# Refining a nanobody against a mercuric transport protein

The starting design was a 119-residue nanobody (VHH) modelled against the mercuric transport protein periplasmic component from Betaproteobacteria.

Target sequence: MRNILMIAATNLWVSVALAGAPQTVTLDVKNMYCDLCPVTVRKSLEHVPGVAEAKVDFAQKTATVKFDPDRATAAVLVKATTDAGFPSAVHK

Starting nanobody: QVQLQESGGGLVQAGGSLRLSCAASGSTLRILEMGWYRQAPGKLRELVAAINDKGKTYYADSVKGRFTISRDNAKNTVYLQMNSLKAEDTAVYYCNAIYDDGSDSDVYWGQGTQVTVSS

A model of the two together, with the target as the first chain:
Amino acid sequence: MRNILMIAATNLWVSVALAGAPQTVTLDVKNMYCDLCPVTVRKSLEHVPGVAEAKVDFAQKTATVKFDPDRATAAVLVKATTDAGFPSAVHK
Amino acid sequence: QVQLQESGGGLVQAGGSLRLSCAASGSTLRILEMGWYRQAPGKLRELVAAINDKGKTYYADSVKGRFTISRDNAKNTVYLQMNSLKAEDTAVYYCNAIYDDGSDSDVYWGQGTQVTVSS
């Protein structure tokens, strides 16, 4: 006769749902007709707060952007490339 | 600190000519490409011309045959010769430069120079 000590395992895997889980958008980008125009486009996107990654495909004239939707929006991304001289729109 | 300084802007009559210069300073890294952009009030910025470190050039359709970009690599300077100027060429002209820093490229902009073309 003696009490069984129950030890609760406290290995909590905290699944934190990130508010505004990362999103990806593809932009159709105009005027990328110089060799290093893609670099200017990529840098304009990378400077937007909340952008984690920007990849430019020169052959397709697209930019694919991974971002935190609580910090950035597709409209802000379009504005960033446009203000750098490369008008863009969200690809359908 | 990398600095880009544009010069050569001003007031000119339609049909006239101007030559813009942009001198880059503050780094010994190689400049891969230099370019000229323009922005008129209430308009979007647009690429006008670019030139890479091998002398390959690119022009906006609106300026082909009238503007010539050139580069002096020894001086880290890009030029824009603007002939047959039109009222529509009135804008602030900005230069940029793309530097090779090994694993990634850096992009720098000048503060701009005003070009005004009177009719």

Numbering is sequential along each chain and follows no antibody scheme. All structures and effects described here came from computation, not experiment.

The nanobody's CDR1 and CDR2 lay against the target loop running from Tyr33 to Leu36, where binder Lys56 formed a salt bridge with target Asp35. CDR3 reached the target helix bearing Val39, Arg42 and Lys43, while framework residues covered target Cys34, Thr82 and Gly85 to Pro87. Each variant was made from the best design so far, called the reference, and compared with it. All mutations were in the binder.

## 1. Ala50Gly, Lys56Leu, Tyr59Asn and Ile98Phe

Relative to the reference, these mutations greatly weakened the predicted association. In CDR2, Lys56 had paired with target Asp35, while Ala50 and Tyr59 had made no consistent contact. In CDR3, Ile98 had rested on target Leu36 and Val39. The variant could not be placed reliably on the target, so neither its contacts nor the mutation responsible could be identified.

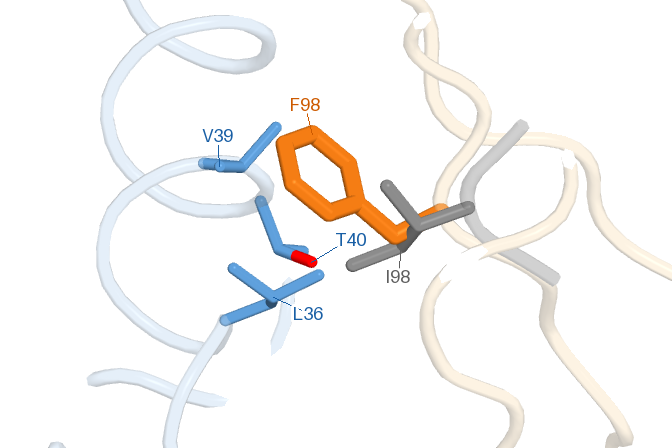
Ile98Phe overlaid on the reference pose near target Leu36, Val39 and Thr40, with the old side chain gray, the new one orange and target residues blue. Here and below, any dashes link polar atoms that lie close in one sampled model; the text goes by what most predictions agree on, which may be fewer bonds.

## 2. Ala50Tyr

The predicted binding outlook for Ala50Tyr was negative. The tyrosine reached target Cys34, but binder Tyr58 lost that same contact, and Ile98 lost target Val39, which Val107 picked up. The ring probably crowded its neighbours, showing that a new contact can come at the expense of existing ones.

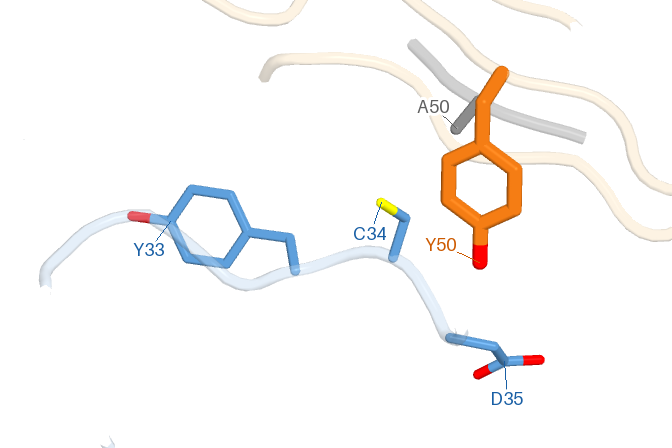
Ala50Tyr beside target Tyr33, Cys34 and Asp35.

## 3. Ile98Trp

As a result of Ile98Trp, much of the predicted affinity was lost. Tryptophan met target Leu36 and Val39 just as isoleucine had, so the contacts alone did not explain the drop. A plausible inference is that this hydrophobic site accommodated a compact side chain much better than a broad, rigid ring.

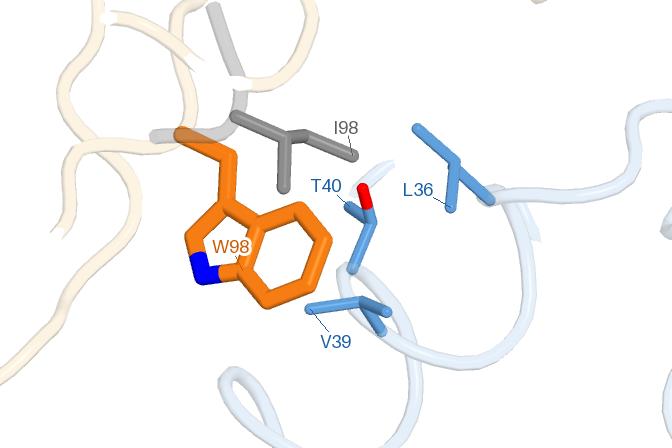
Ile98Trp beside target Leu36, Val39 and Thr40.

## 4. Leu32Lys, Glu33Asn, Tyr58Ile and Asp104Glu

The computed outcome of these mutations was a loss of binding. In CDR1, Lys32 only grazed target Leu36, as leucine had. Asn33 escaped the like charge of target Asp35 but lacked glutamate's hydrogen bond to the Leu36 backbone. Ile58 gave up tyrosine's hydrogen bond to Asp35, and Glu104 did not keep the salt bridges to target Arg42 and Lys43. Any of these changes could have contributed.

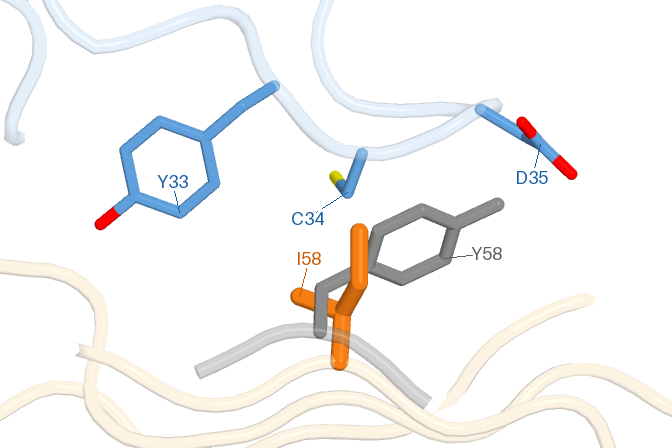
Tyr58Ile beside target Tyr33, Cys34 and Asp35.

## 5. Asp104Tyr

With Asp104Tyr, the binder was expected to bind about as strongly as before. This CDR3 aspartate had formed salt bridges with target Arg42 and Lys43, which tyrosine merely brushed. However, it had also sat near target Glu46. Relief of that repulsion, together with the modest value of salt bridges exposed to water, may explain the even trade.

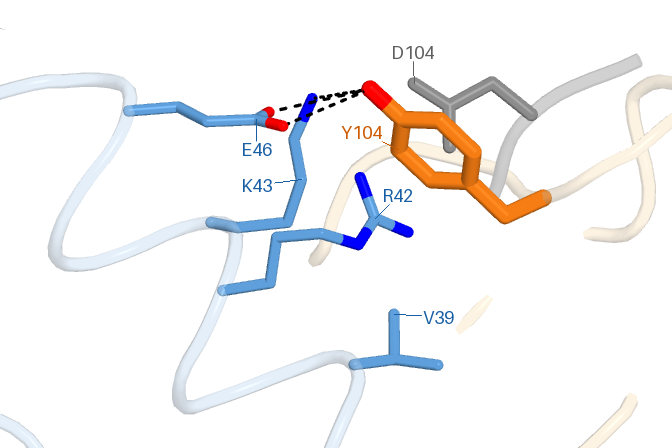
Asp104Tyr beside target Val39, Arg42, Lys43 and Glu46.

## 6. Tyr58Leu, Ile98Val, Asp104Gly and Ser105Asp

On this prediction, the four mutations together left binding essentially unchanged. Leu58 retained target Tyr33 and Cys34 but not Asp35, and Val98 retained target Leu36 and Val39. The salt bridges to target Arg42 and Lys43 passed from position 104 to the new Asp105, which also touched Val39. Losses and gains may have cancelled, and the starting design remained the reference.

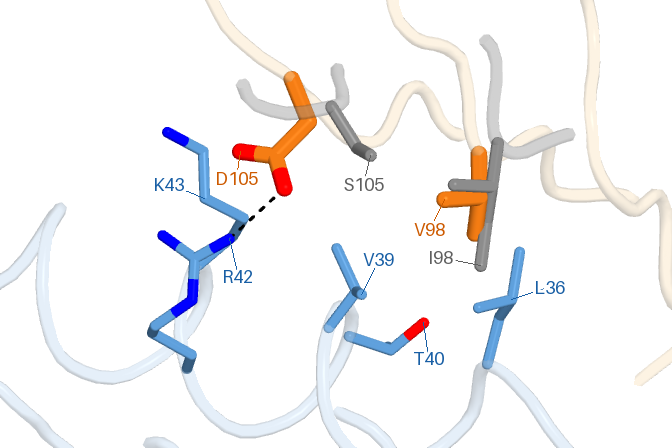
Ile98Val and Ser105Asp beside target Leu36, Val39, Thr40, Arg42 and Lys43.

## 7. Ser105Lys

Relative to the reference, Ser105Lys strengthened the predicted association. This CDR3 serine had made a backbone hydrogen bond to target Lys43, whereas lysine lay against target Leu36 and Val39. Binder Asp106 also gained a salt bridge to Lys43, and Val107 reached Val39. Lysine's long hydrocarbon stem probably helped by covering the hydrophobic patch while leaving its charge in water. This variant became the reference.

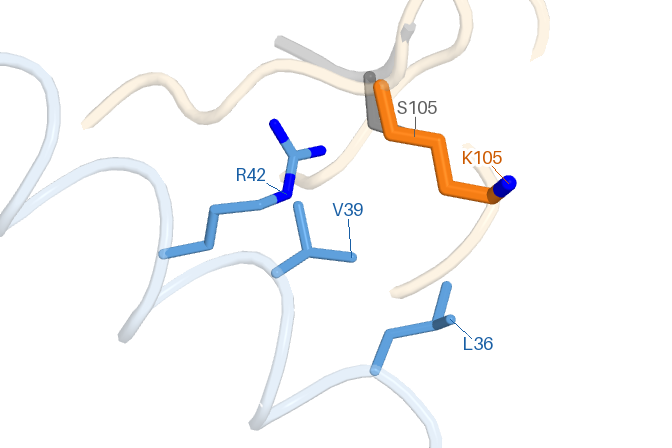
Ser105Lys beside target Leu36, Val39 and Arg42.

## 8. Asn52Thr

The predicted outlook for Asn52Thr was neutral. In CDR2, threonine settled against target Asp35, which asparagine had only skimmed. Meanwhile, binder Asp106 exchanged its salt bridge with target Lys43 for a simple contact. Either small polar residue seemed acceptable at position 52, and the mutation was not kept at this stage.

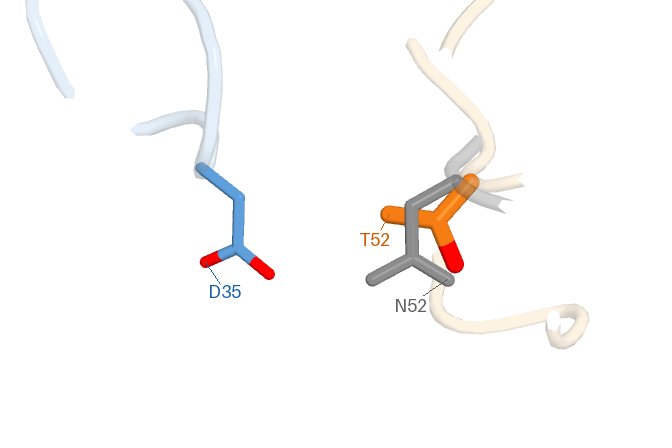
Asn52Thr beside target Asp35.

## 9. Leu32Pro, Ala50Pro, Tyr58Phe and Ile98Pro

As a result of these mutations, predicted affinity fell sharply. The prolines preserved their predecessors' contacts: position 32 with target Leu36, 50 with Cys34, and 98 with Leu36 and Val39. Phe58 kept only target Tyr33, and binder Asp104 lost its salt bridges. Proline restricts the backbone and lacks an amide hydrogen, so strain was a possible cause, though no single mutation could be blamed.

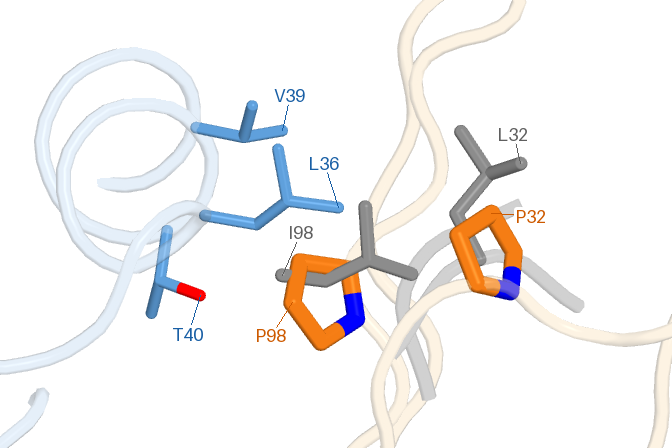
Ile98Pro and Leu32Pro beside target Leu36, Val39 and Thr40.

## 10. Tyr58Thr

The computed outcome of Tyr58Thr was no real change in binding. Threonine stayed against target Tyr33 and Cys34 but dropped the hydrogen bond to Asp35, against which binder Lys56 now rested. Binder Asp106 lost its salt bridge. The large CDR2 ring appeared to be dispensable.

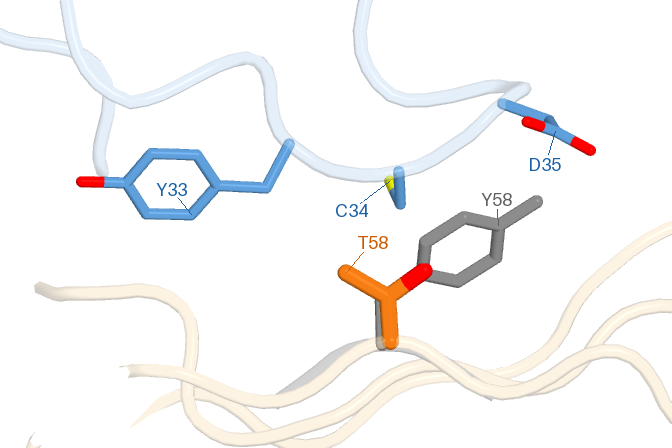
Tyr58Thr beside target Tyr33, Cys34 and Asp35.

## 11. Tyr58Ile

Carrying Tyr58Ile, the binder was predicted to hold the target about as firmly as the reference. Isoleucine likewise kept target Tyr33 and Cys34 and let go of Asp35. In CDR3, Lys105 gained a backbone hydrogen bond to target Arg42, while Asp106 lost its salt bridge. This suggested that the other mutations, or the combination, had caused the decline in variant 4.

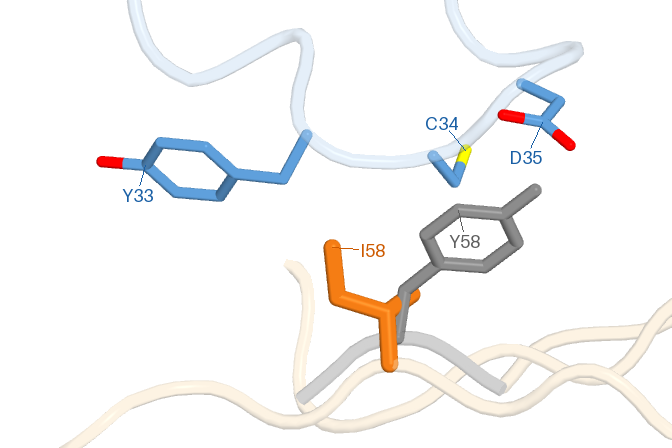
Tyr58Ile beside target Tyr33, Cys34 and Asp35.

## 12. Tyr58Phe

On this prediction, Tyr58Phe made no appreciable difference to binding. Phenylalanine covered target Tyr33, Cys34 and Asp35 but had no hydroxyl for the hydrogen bond, and binder Lys105 slipped off target Leu36. Three different replacements had now indicated that tyrosine's bond to Asp35 added little.

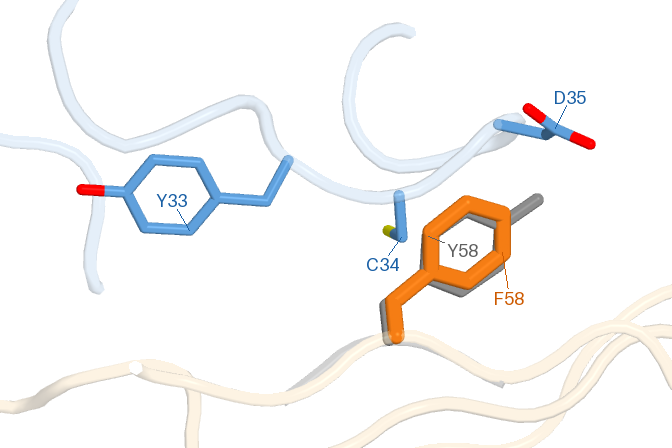
Tyr58Phe beside target Tyr33, Cys34 and Asp35.

## 13. Asn52Thr, Tyr58Ser, Ile98Val and Asp101Tyr

Relative to the reference, this combination strengthened the modelled association. Thr52 rested on target Asp35, and Ser58 traded tyrosine's bond to Asp35 for one to the backbone of target Tyr33. Val98 kept target Leu36 and Val39, while position 101 in CDR3 stayed clear of the target. Binder Leu47 gained a backbone hydrogen bond to Tyr33 and binder Glu33 bonded to the Asp35 backbone, although Asp106 lost its salt bridge.

Smaller side chains may have let the target loop sit closer, but no single mutation could be credited, and Asn52Thr alone had been neutral. All four were carried into the new reference.

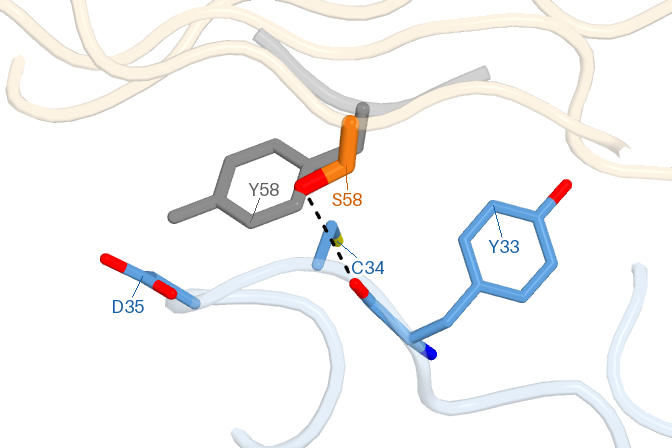
Tyr58Ser beside target Tyr33, Cys34 and Asp35.

## 14. Asp104Ser

The predicted outlook for Asp104Ser was neutral. Serine gave up the salt bridges to target Arg42 and Lys43, along with the repulsion from Glu46. Binder Asp106 paired with Lys43 instead, perhaps compensating, and Trp109 reached target Thr40. As in variant 5, the acid at 104 seemed optional.

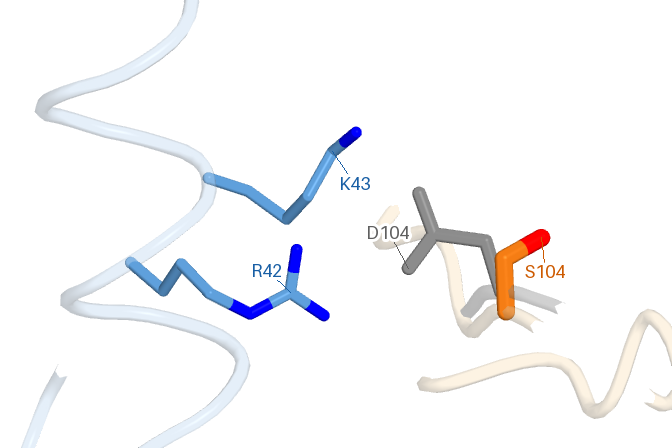
Asp104Ser beside target Arg42 and Lys43.

## 15. Asp106Tyr

As a result of Asp106Tyr, predicted affinity was neither gained nor lost. This CDR3 aspartate had been in only marginal contact with target Lys43 and His47, whereas tyrosine leaned on Lys43. Covering a flexible lysine at the edge of the interface apparently offered little.

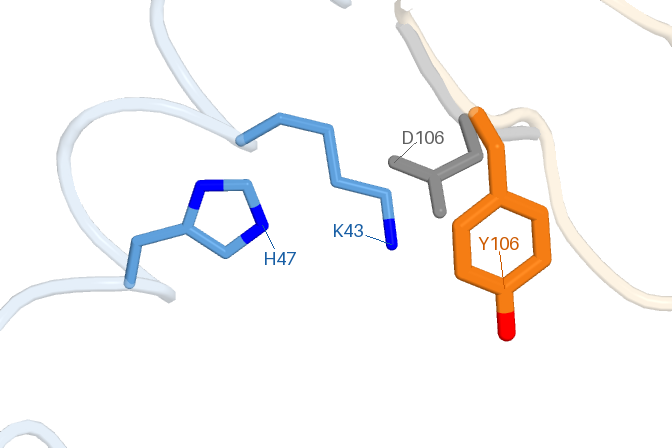
Asp106Tyr beside target Lys43 and His47.

## 16. Leu32Phe, Glu33Lys, Thr52Tyr and Asp106Trp

The computed outcome of these mutations was a large loss of binding. Previously, Leu32 had touched target Leu36, Thr52 had touched Asp35, and Asp106 had skimmed Lys43 and His47. Glu33 had hydrogen-bonded to the backbone of target Asp35 and Leu36. No dependable binding mode emerged for the variant. Lysine cannot accept hydrogen bonds as glutamate does, but the three added rings could equally have been responsible.

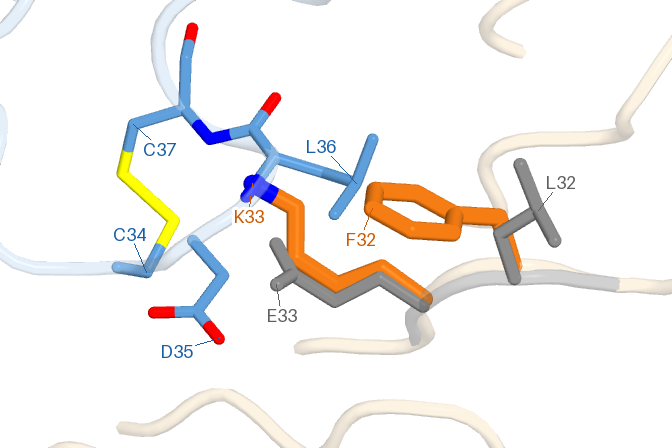
Glu33Lys and Leu32Phe overlaid on the reference pose near target Cys34, Asp35, Leu36 and Cys37.

## 17. Lys56Tyr

With Lys56Tyr, the binder was expected to bind roughly as well as before. The CDR2 lysine had lain against target Asp35 and formed a salt bridge with it, whereas tyrosine hardly reached it. This charge pair was probably worth little more than the cost of drawing both partners out of water.

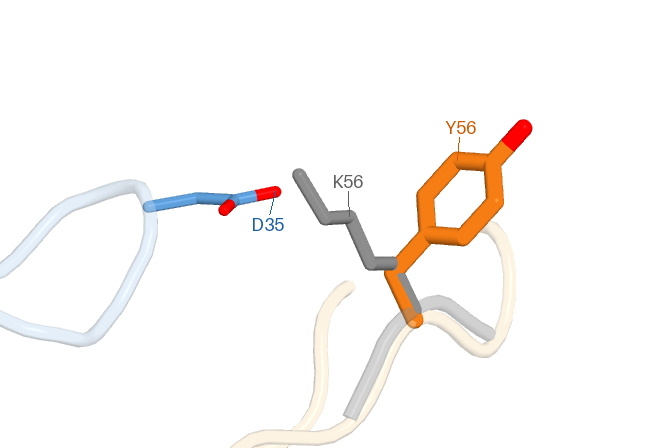
Lys56Tyr beside target Asp35.

## 18. Leu32Trp, Thr52Asn, Val98Leu and Asp104Lys

On this prediction, these mutations made binding much weaker. Trp32 and Asn52 had looser contact with target Leu36 and Asp35, respectively, and Lys104 lost the salt bridges to the helix. Leu98 still met target Leu36 and Val39. Despite some new contacts elsewhere, binder Glu33 and Ser58 lost their bonds to the backbone of target Asp35 and Tyr33. Added bulk around Leu36 may have unseated the loop, although the mutations' effects could not be separated.

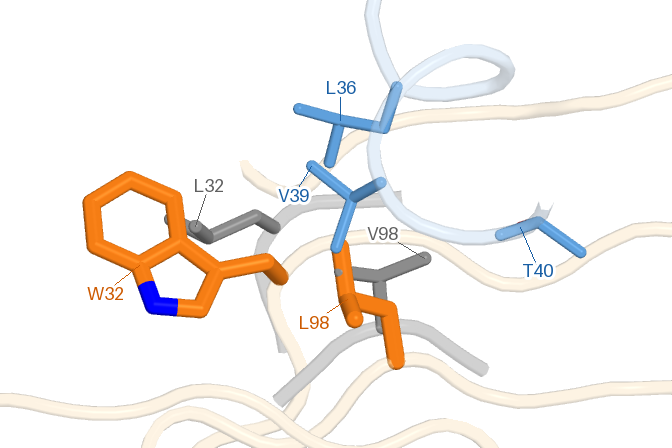
Val98Leu and Leu32Trp beside target Leu36, Val39 and Thr40.

## 19. Ala50Trp

Relative to the reference, Ala50Trp weakened the predicted association. Tryptophan touched target Cys34, as alanine by now did. However, binder Glu33 lost Cys34 and came near the like charge of target Asp35, Thr52 lost Asp35, and framework Tyr37 lost target Gly85. As with tyrosine here, the ring seemed to displace neighbouring contacts.

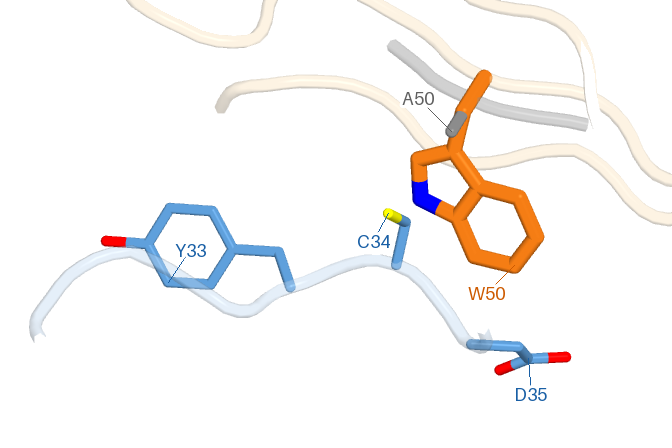
Ala50Trp beside target Tyr33, Cys34 and Asp35.

## What the predictions favor for this target

The best design was variant 13, carrying Asn52Thr, Tyr58Ser, Ile98Val, Asp101Tyr and Ser105Lys. It had a confidently modelled interface and was predicted to bind better than the starting nanobody.

Final sequence: QVQLQESGGGLVQAGGSLRLSCAASGSTLRILEMGWYRQAPGKLRELVAAITDKGKTSYADSVKGRFTISRDNAKNTVYLQMNSLKAEDTAVYYCNAVYDYGSDKDVYWGQGTQVTVSS

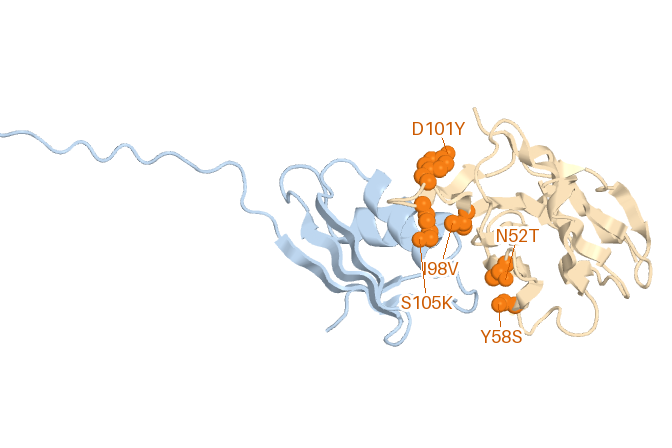
The final complex, with the target pale blue, the binder pale orange and side chains that differ from the start shown as orange spheres.

The predictions favor covering the hydrophobic patch at target Leu36 and Val39. Binder position 98 suited a compact, branched isoleucine or valine, supported by Leu32 and Val107. Lysine at 105, which extended this cover, was the only single mutation to improve predicted binding.

They also favor a close fit to the target loop from Tyr33 to Leu36. This came from a small Ala50 and from hydrogen bonds involving binder Glu33, Leu47, Ser58 and Ala60, though these bonds were never tested in isolation. Position 58 tolerated varied side chains. Framework Tyr37, Leu44 and Arg45, which were never mutated, completed the interface around target Thr82, Gly85 and Phe86.

The charges at binder positions 56, 104 and 106 were individually replaceable, so the predictions give little reason to chase salt bridges. They argue most clearly against large aromatic rings at 50 and tryptophan at 98. Prolines at the interface, bulky residues at 32 and replacements of Glu33 also warrant caution, although they appeared only in combinations with weaker predicted binding.